# Shaping a nanobody against an SMI1/KNR4 family protein

How can one binder satisfy both a cluster of negative charges and a patch of oily side chains? This site, on an SMI1/KNR4 family protein from Superficieibacter electus, poses that problem: its loops are rich in aspartate and glutamate, while nearby aromatic and aliphatic groups sit among arginines.

Target sequence: MGTLLLPAADLPDGFCYPARFCRLIGQNLLDFDPWIVLTGQYLKIRYDGLRSRYPQRRLIPFARREDNDDVACWEAGKGEKVFIVHDFASPGWEQHETFECFADWFHHALDATLTFDDE

Starting nanobody: QVQLQESGGGLVQAGGSLRLSCAAAGRTFDSGAMGWFRQAPGKEREFVGTMLGRSGRTYYADSVKGRFIISRDNAKNTVYLQMNSLKPEDTAVYYCAADGQSLRSEEYYLYWGQGTQVTVSS

Computed backbone of the complex, before any changes:
């Protein structure tokens, strides 16, 4: 079992990583160009950064785009939804796409991977 | 755990060219971006350009787009900044940064060099 996620002590009360995400981590499926799953110190730095930039939201990041500043996040208290946050946008202007759950985001990420070109 | 050393700075006349090098030593991470930043006297450090680690795509600040070119030699573990058509406004200390986890934000570049001075005279 390998990949470093945020410890429970750092996470908002009541948040648990979805089982399907844990399965993806356990299978080492971390890279879906243009998406990269955040682990280890990269996850911690992004987590702390999002808390600083968007203190009104309890965002838990799990993946980022390589080619822009979009970050896929859960938000404590908002159930299974996945929020695409445009990091470094002014607070109140950062929220972009929303997916109903991790699986819906994952299908989107896989479709993007299959069609992403290096033009 | 990654050590970066910039070289190639110096004095050049406006309209001239310089090539900066950033040699990486020690353990490196290939998943992050390699970026160039600069800091002019009395100003905040600003983004110049970056090369994405996976795709190799490059992105530049508007002020240098079309004049500066980032390239990489993987065998030498070295990133280059070719600076053409230099202007006095390009005078700054230039820093390379590695393992970037954001396009433009310096706070997400994990490793930094010491900087090299570029001075462009009128």
């Amino acid at each position: 079992m390998g990949t470093l996620l945020l410890p429970a002590a750092d996470l908002p009360d009541g948040f648990c990583y979805p089982a399907r995400f844990c399965r993806l981590i356990g299978q080492n499926l971390l890279d879906f160009d243009p998406w990269i799953v955040l682990t280890g110190q990269y996850l911690k730095i992004r987590y702390d950064g999002l808390r600083s930039r968007y203190p009104q939201r309890r965002l838990i990041p799990f993946a980022r785009r390589e080619d822009n500043d979009d970050v896929a996040c859960w938000e404590a208290g908002k159930g299974e939804k996945v929020f695409i946050v445009h990091d470094f946008a002014s607070p109140g202007w950062e929220q972009h796409e929303t997916f109903e759950c991790f699986a819906d985001w994952f299908h989107h990420a896989l479709d993007a991977t299959l069609t992403f070109d290096d033009e | 755990q990654v050590q970066l050393q910039e070289s190639g700075g110096g004095l050049v006349q406006a309209g001239g060219s310089l090539r900066l090098s950033c040699a990486a030593a020690g353990r490196t991470f290939d998943s992050g971006a390699m970026g160039w930043f600069r800091q002019a006297p009395g100003k905040e450090r600003e983004f110049v350009g970056t090369m994405l680690g996976r795709s190799g795509r490059t992105y530049y600040a508007d002020s240098v787009k079309g004049r500066f070119i980032i390239s990489r030699d993987n065998a030498k573990n070295t990133v280059y900044l070719q600076m053409n058509s230099l202007k006095p406004e390009d005078t700054a200390v230039y820093y390379c940064a590695a393992d970037g986890q954001s396009l433009r934000s310096e706070e997400y570049y994990l490793y930094w060099g010491q900087g090299t001075q570029v001075t462009v005279s009128s």

All structures and outcomes here reflect a prediction of the interface rather than an experiment. Numbering runs sequentially along each chain, not by an antibody scheme. Each round mutates the working design, the best nanobody so far, and is compared with it.

## 1. What does L110F do?

L110, in the binding loop CDR3, rests against the target's helical residues Q41 and Y42.

Result: The mutation ranks better and is kept. F110 contacts target Y42 and I45, and its broader ring probably covers this hydrophobic surface more fully.

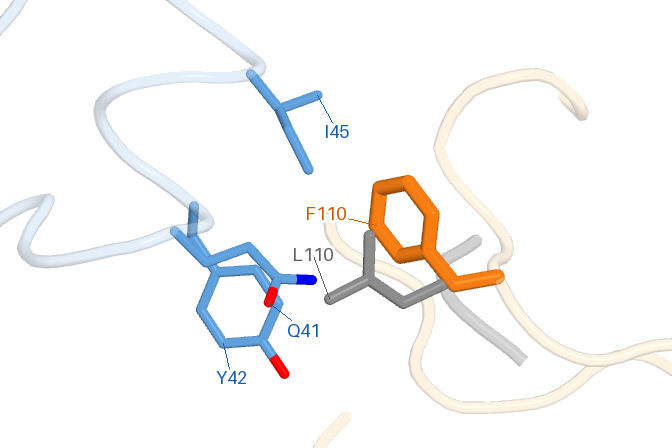
L110F beside target Q41, Y42 and I45, with the old side chain gray, the new one orange and target residues blue. Here and below, any dashes link polar atoms that lie close in one sampled model; a bond that most other predictions lack is treated as absent in the text.

## 2. How does R54K compare?

R54, in CDR2, forms salt bridges with target D31 and E66 and leans on I36.

Result: The ranking is about the same, so R54 stays. Lysine retains only the D31 bridge, suggesting that positive charge is enough here for now.

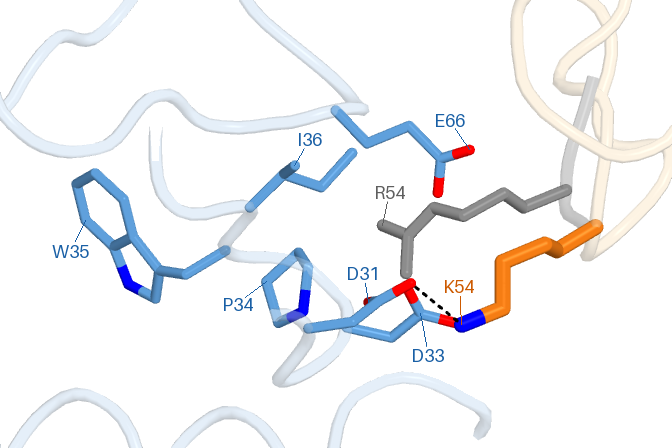
R54K near target D31, D33, I36 and E66.

## 3. What happens with S105R and F110E?

In CDR3, S105 touches target F88, while F110 lies on Y42 and I45.

Result: The pair underperforms badly in silico and is dropped. No reliable binding pose emerges. A carboxylate would suit the hydrophobic patch poorly, though neither mutation is tested alone.

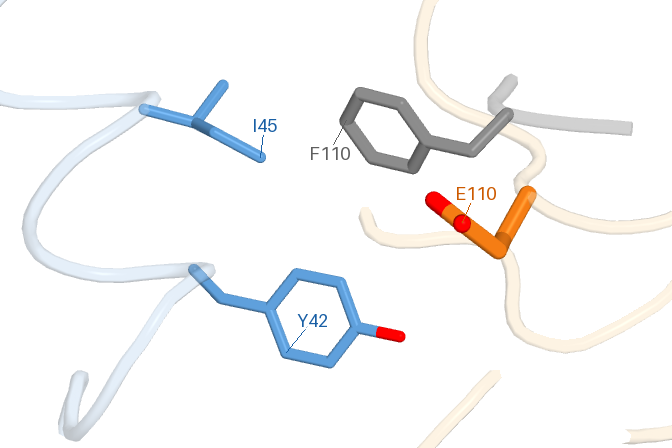
F110E with target Y42 and I45.

## 4. What is the effect of R27I?

R27, in CDR1, only grazes target Y42.

Result: The prediction is essentially unchanged, and R27 remains. Isoleucine makes no lasting contact, so this position seems peripheral.

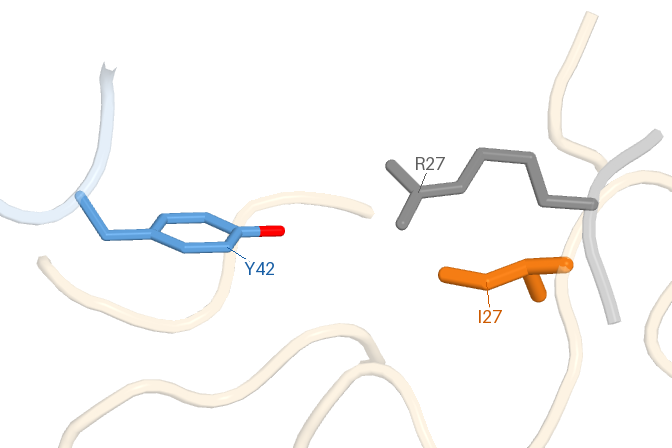
R27I near target Y42.

## 5. How do E107D, Y108D and F110W fare?

In CDR3, E107 pairs with target R53. Y108 hydrogen-bonds to that arginine and nestles against I45, R46 and F88, while F110 covers Y42 and I45.

Result: This variant ranks far worse and is discarded. It cannot be placed on the target with confidence. Replacing the Y108 ring with a small acid is a plausible cause, but the shorter aspartate at 107 or the bulky tryptophan may contribute.

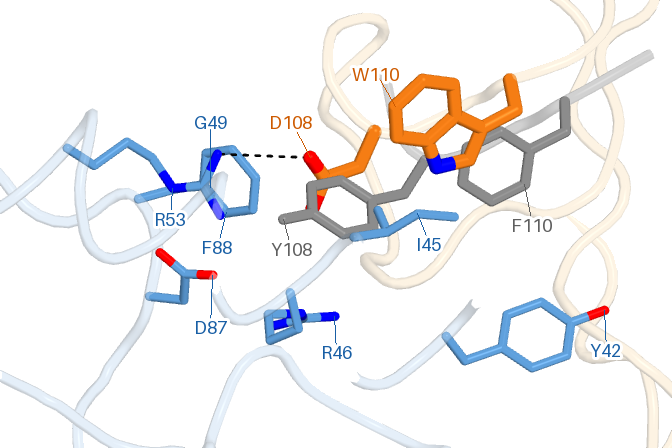
Y108D and F110W with target Y42, I45, R46, R53 and F88.

## 6. What follows from F29A and S105R?

F29, in CDR1, has no stable contact with the target. S105 sits against target F88.

Result: The pair comes out ahead in the prediction and enters the working design. A29 meets target Y42 and R105 lies against F88, although binder E107 loses its salt bridge. Arginine can stack on aromatic rings, but either mutation could supply the gain. Its tolerance here points toward F110E as the problem in round 3.

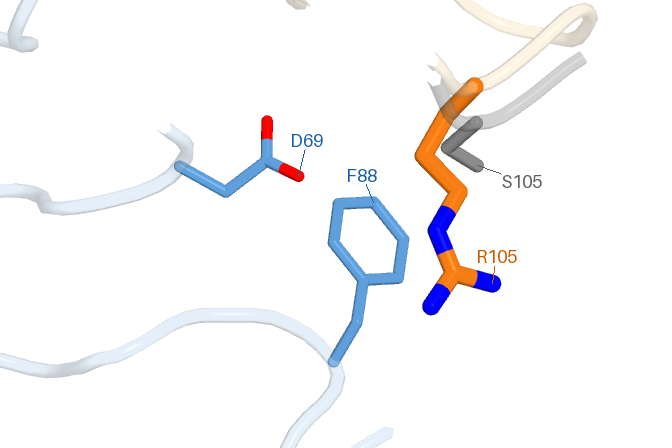
S105R beside target D69 and F88.

## 7. What does L52R change?

L52, in CDR2, presses against the target's acidic E66 and D67.

Result: Arginine outperforms leucine in silico and is adopted. It forms salt bridges with target D33, E66 and D118 and also touches D67 and F116. A long, positive side chain likely complements this pocket as a neutral leucine cannot.

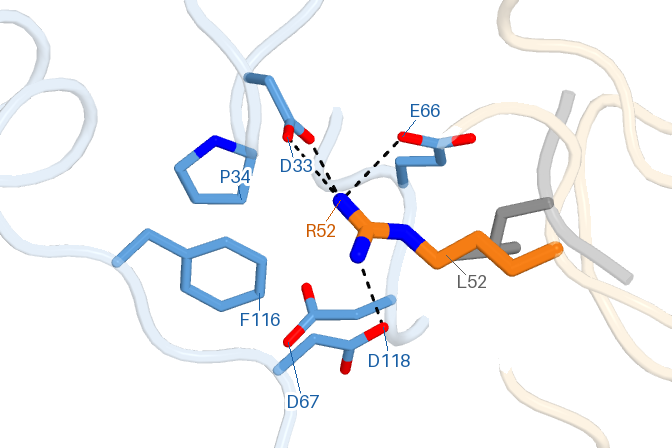
L52R among target D33, E66, D67, F116 and D118.

## 8. How does A33T play out?

A33, in CDR1, makes no persistent contact with the target.

Result: The mutation falls far behind in the prediction, so alanine stays. Threonine gains no contact, while binder R52 pulls away from target D67 and D118, and binder Y108 loses a hydrogen bond to the backbone of target I45. The branched side chain may disturb the neighboring loops.

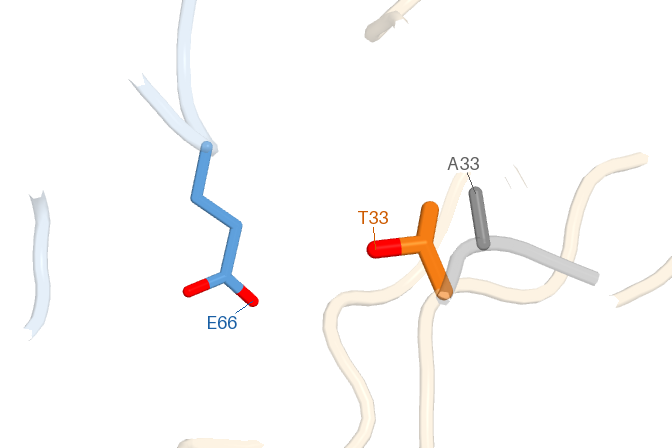
A33T near target E66.

## 9. What about R54K with R105I?

R54 now pairs with target D31 and touches D33. R105 rests on target F88.

Result: Together they are expected to hurt considerably, and neither is kept. K54 still bridges to D31 and I105 still meets F88, but binder R52 loses its hold on target D67 and D118. R54K was neutral earlier, which casts suspicion on R105I, although the working design has since changed.

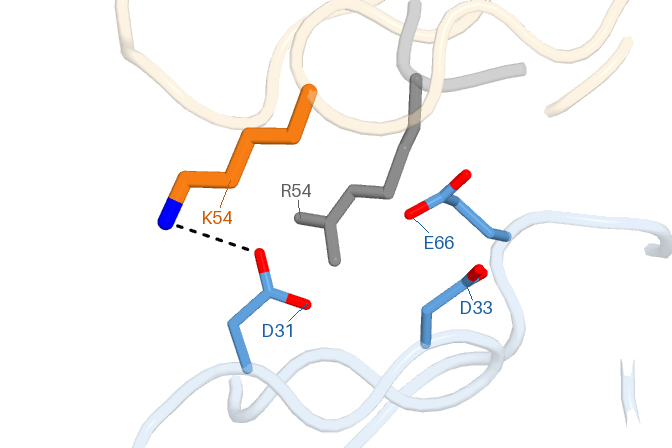
R54K with target D31, D33 and E66.

## 10. Where do S55Q and R105G lead?

S55, in CDR2, hydrogen-bonds to target D118, and R105 contacts F88.

Result: The variant ranks much worse and is set aside. Q55 touches D118 without the hydrogen bond, and G105 scarcely reaches F88. Binder R52 loses its bridge to target D33 and approaches the like-charged R64. Any of these changes could be costly.

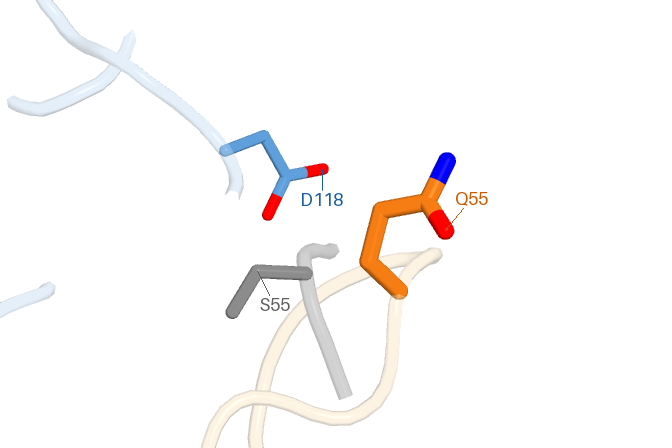
S55Q beside target D118.

## 11. What do D30S, G32I and G53R do?

D30 in CDR1 and G53 in CDR2 merely brush target E66. G32, in CDR1, has no regular contact.

Result: The trio is expected to help, and all are carried forward. Binder R53 forms salt bridges with target D31 and E66, while S30 and I32 make no steady contact. Adding a positive charge and removing a negative one both plausibly suit this acidic region, but their shares cannot be separated.

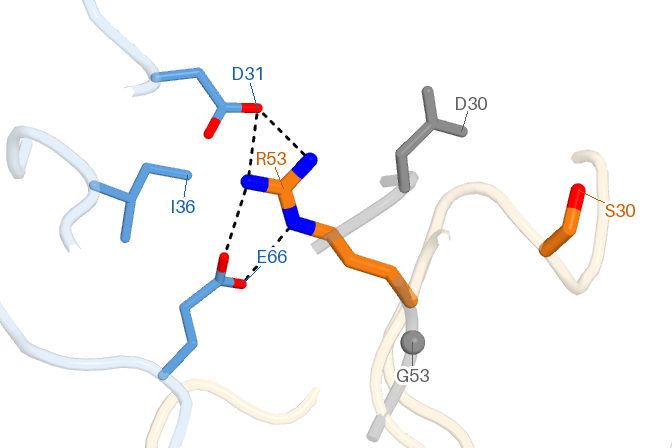
G53R and D30S near target D31, I36 and E66.

## 12. How does Y59Q fare?

Y59, in CDR2, lies against target D67.

Result: Glutamine ranks better and joins the working design. It hydrogen-bonds to the D67 backbone, while binder R52 regains contact with that residue and pairs with target D117. A slim amide may fit this polar edge better than a ring.

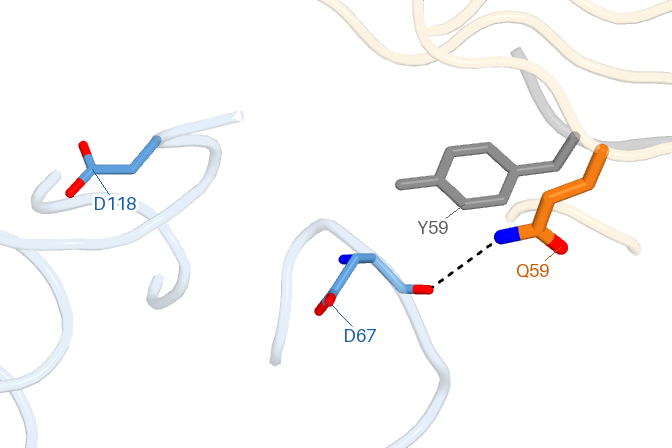
Y59Q with target D67 and D118.

## 13. What comes of R57N and S102Q?

R57, in CDR2, holds target D117 through a salt bridge and a hydrogen bond to its backbone. S102, in CDR3, hydrogen-bonds to target D69.

Result: The pair underperforms by a wide margin in silico and is dropped. N57 barely reaches target D118, whereas Q102 keeps the D69 bond and adds contact with F88. Binder R52 also loses its D117 bridge. Releasing that aspartate is a likely cost, though the larger residue at 102 may matter too.

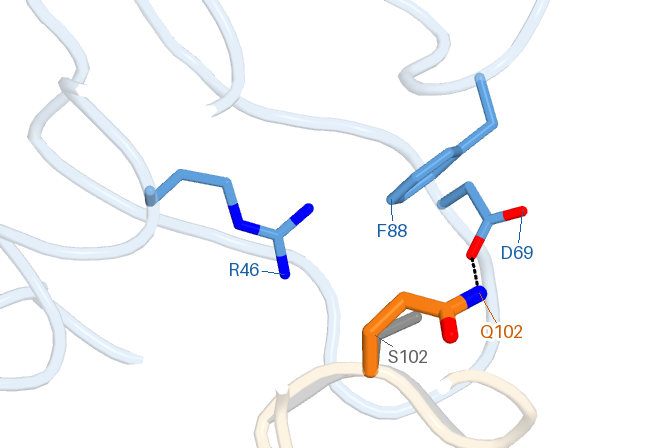
S102Q among target R46, D69 and F88.

## 14. What is the effect of R105Q and Y108F?

R105 leans on target F88. Y108 sits against target I45, R46 and F88, hydrogen-bonding to R53 and the I45 backbone.

Result: This combination comes out behind in the prediction and is not retained. Both new residues preserve the packing, but F108 makes neither hydrogen bond. The missing hydroxyl, the lost charge at 105, or both could be responsible.

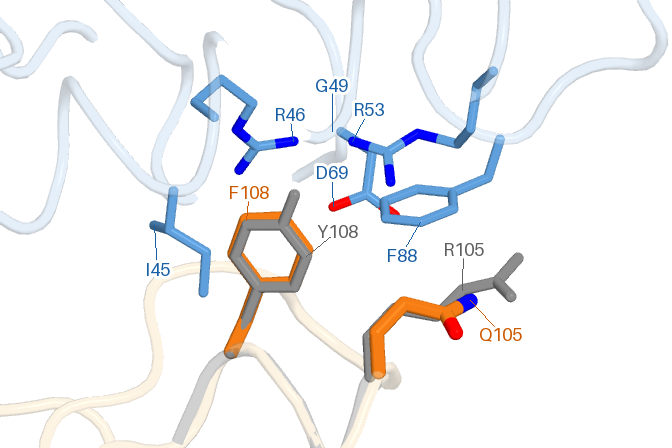
Y108F and R105Q with target I45, R46, R53, D69 and F88.

## 15. What does S102T change?

S102 offers its hydroxyl to target D69.

Result: Threonine ranks worse, so serine remains. T102 touches F88 instead of bonding to D69, and binder Q101 and Y108 each lose a hydrogen bond. The added methyl group probably shifts the hydroxyl and the surrounding loop.

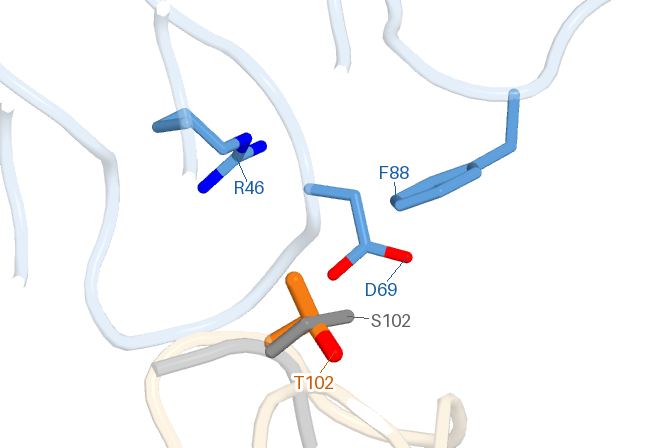
S102T near target R46, D69 and F88.

## 16. How does F110V compare?

F110 now spans target Q41, Y42 and I45.

Result: The mutation is expected to hurt and is left out. Valine reaches only Y42, and binder D99 stops packing against that ring. As with leucine, a smaller hydrophobic group seems to cover too little of the helix.

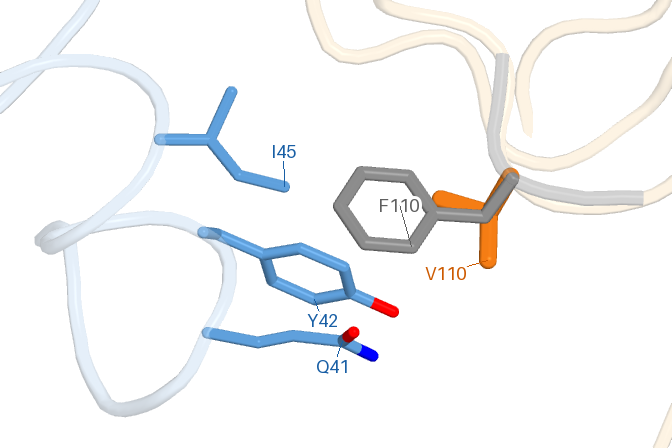
F110V beside target Q41, Y42 and I45.

## 17. What happens with D99G?

D99, in CDR3, sits against target Y42 and hydrogen-bonds to it.

Result: Glycine lands far behind in the prediction, and D99 stays. The Y42 contact disappears, as does the bond from binder Y108 to the backbone of target I45. Glycine likely both removes an anchor and loosens the loop.

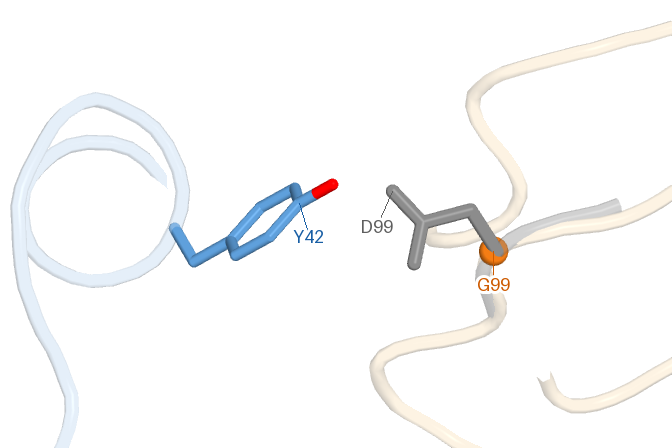
D99G near target Y42.

## What does this target want from a binder?

The best design is the one from round 12, carrying F29A, D30S, G32I, L52R, G53R, Y59Q, S105R and L110F. It ranks far better than the start, and its interface is predicted with confidence.

Final nanobody: QVQLQESGGGLVQAGGSLRLSCAAAGRTASSIAMGWFRQAPGKEREFVGTMRRRSGRTQYADSVKGRFIISRDNAKNTVYLQMNSLKPEDTAVYYCAADGQSLRREEYYFYWGQGTQVTVSS

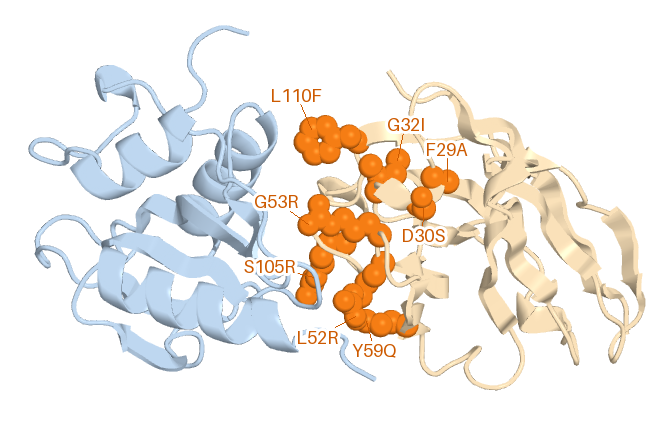
The final complex, with the target pale blue, the binder pale orange and side chains that differ from the start as orange spheres.

The predictions favor long, positive side chains in CDR2. Binder arginines 52, 53, 54 and 57 together engage target D31, D33, E66 and D117, with the clearest evidence for R52. Beside them, a glutamine at 59 reaches the backbone of target D67.

In CDR3, they favor aromatic cover and well-placed hydrogen bonds. Binder F110 spans target Q41, Y42 and I45, while binder Y108 joins I45, R46, R53 and F88. Binder D99 bonds to target Y42, and a small serine at 102 bonds to D69. Binder Q101 against target R64 and L103 against D67 also contribute contacts but are never varied. Arginine at 105, against target F88, is the preferred choice, though it is only tested alongside other mutations.

The predictions argue against threonine at binder positions 33 and 102, a smaller side chain at 110, and glycine at 99. Less certainly, since the evidence comes from combined mutations, they discourage acids at 108 or 110, removing the Y108 hydroxyl, and giving up the charge at 57 or 105.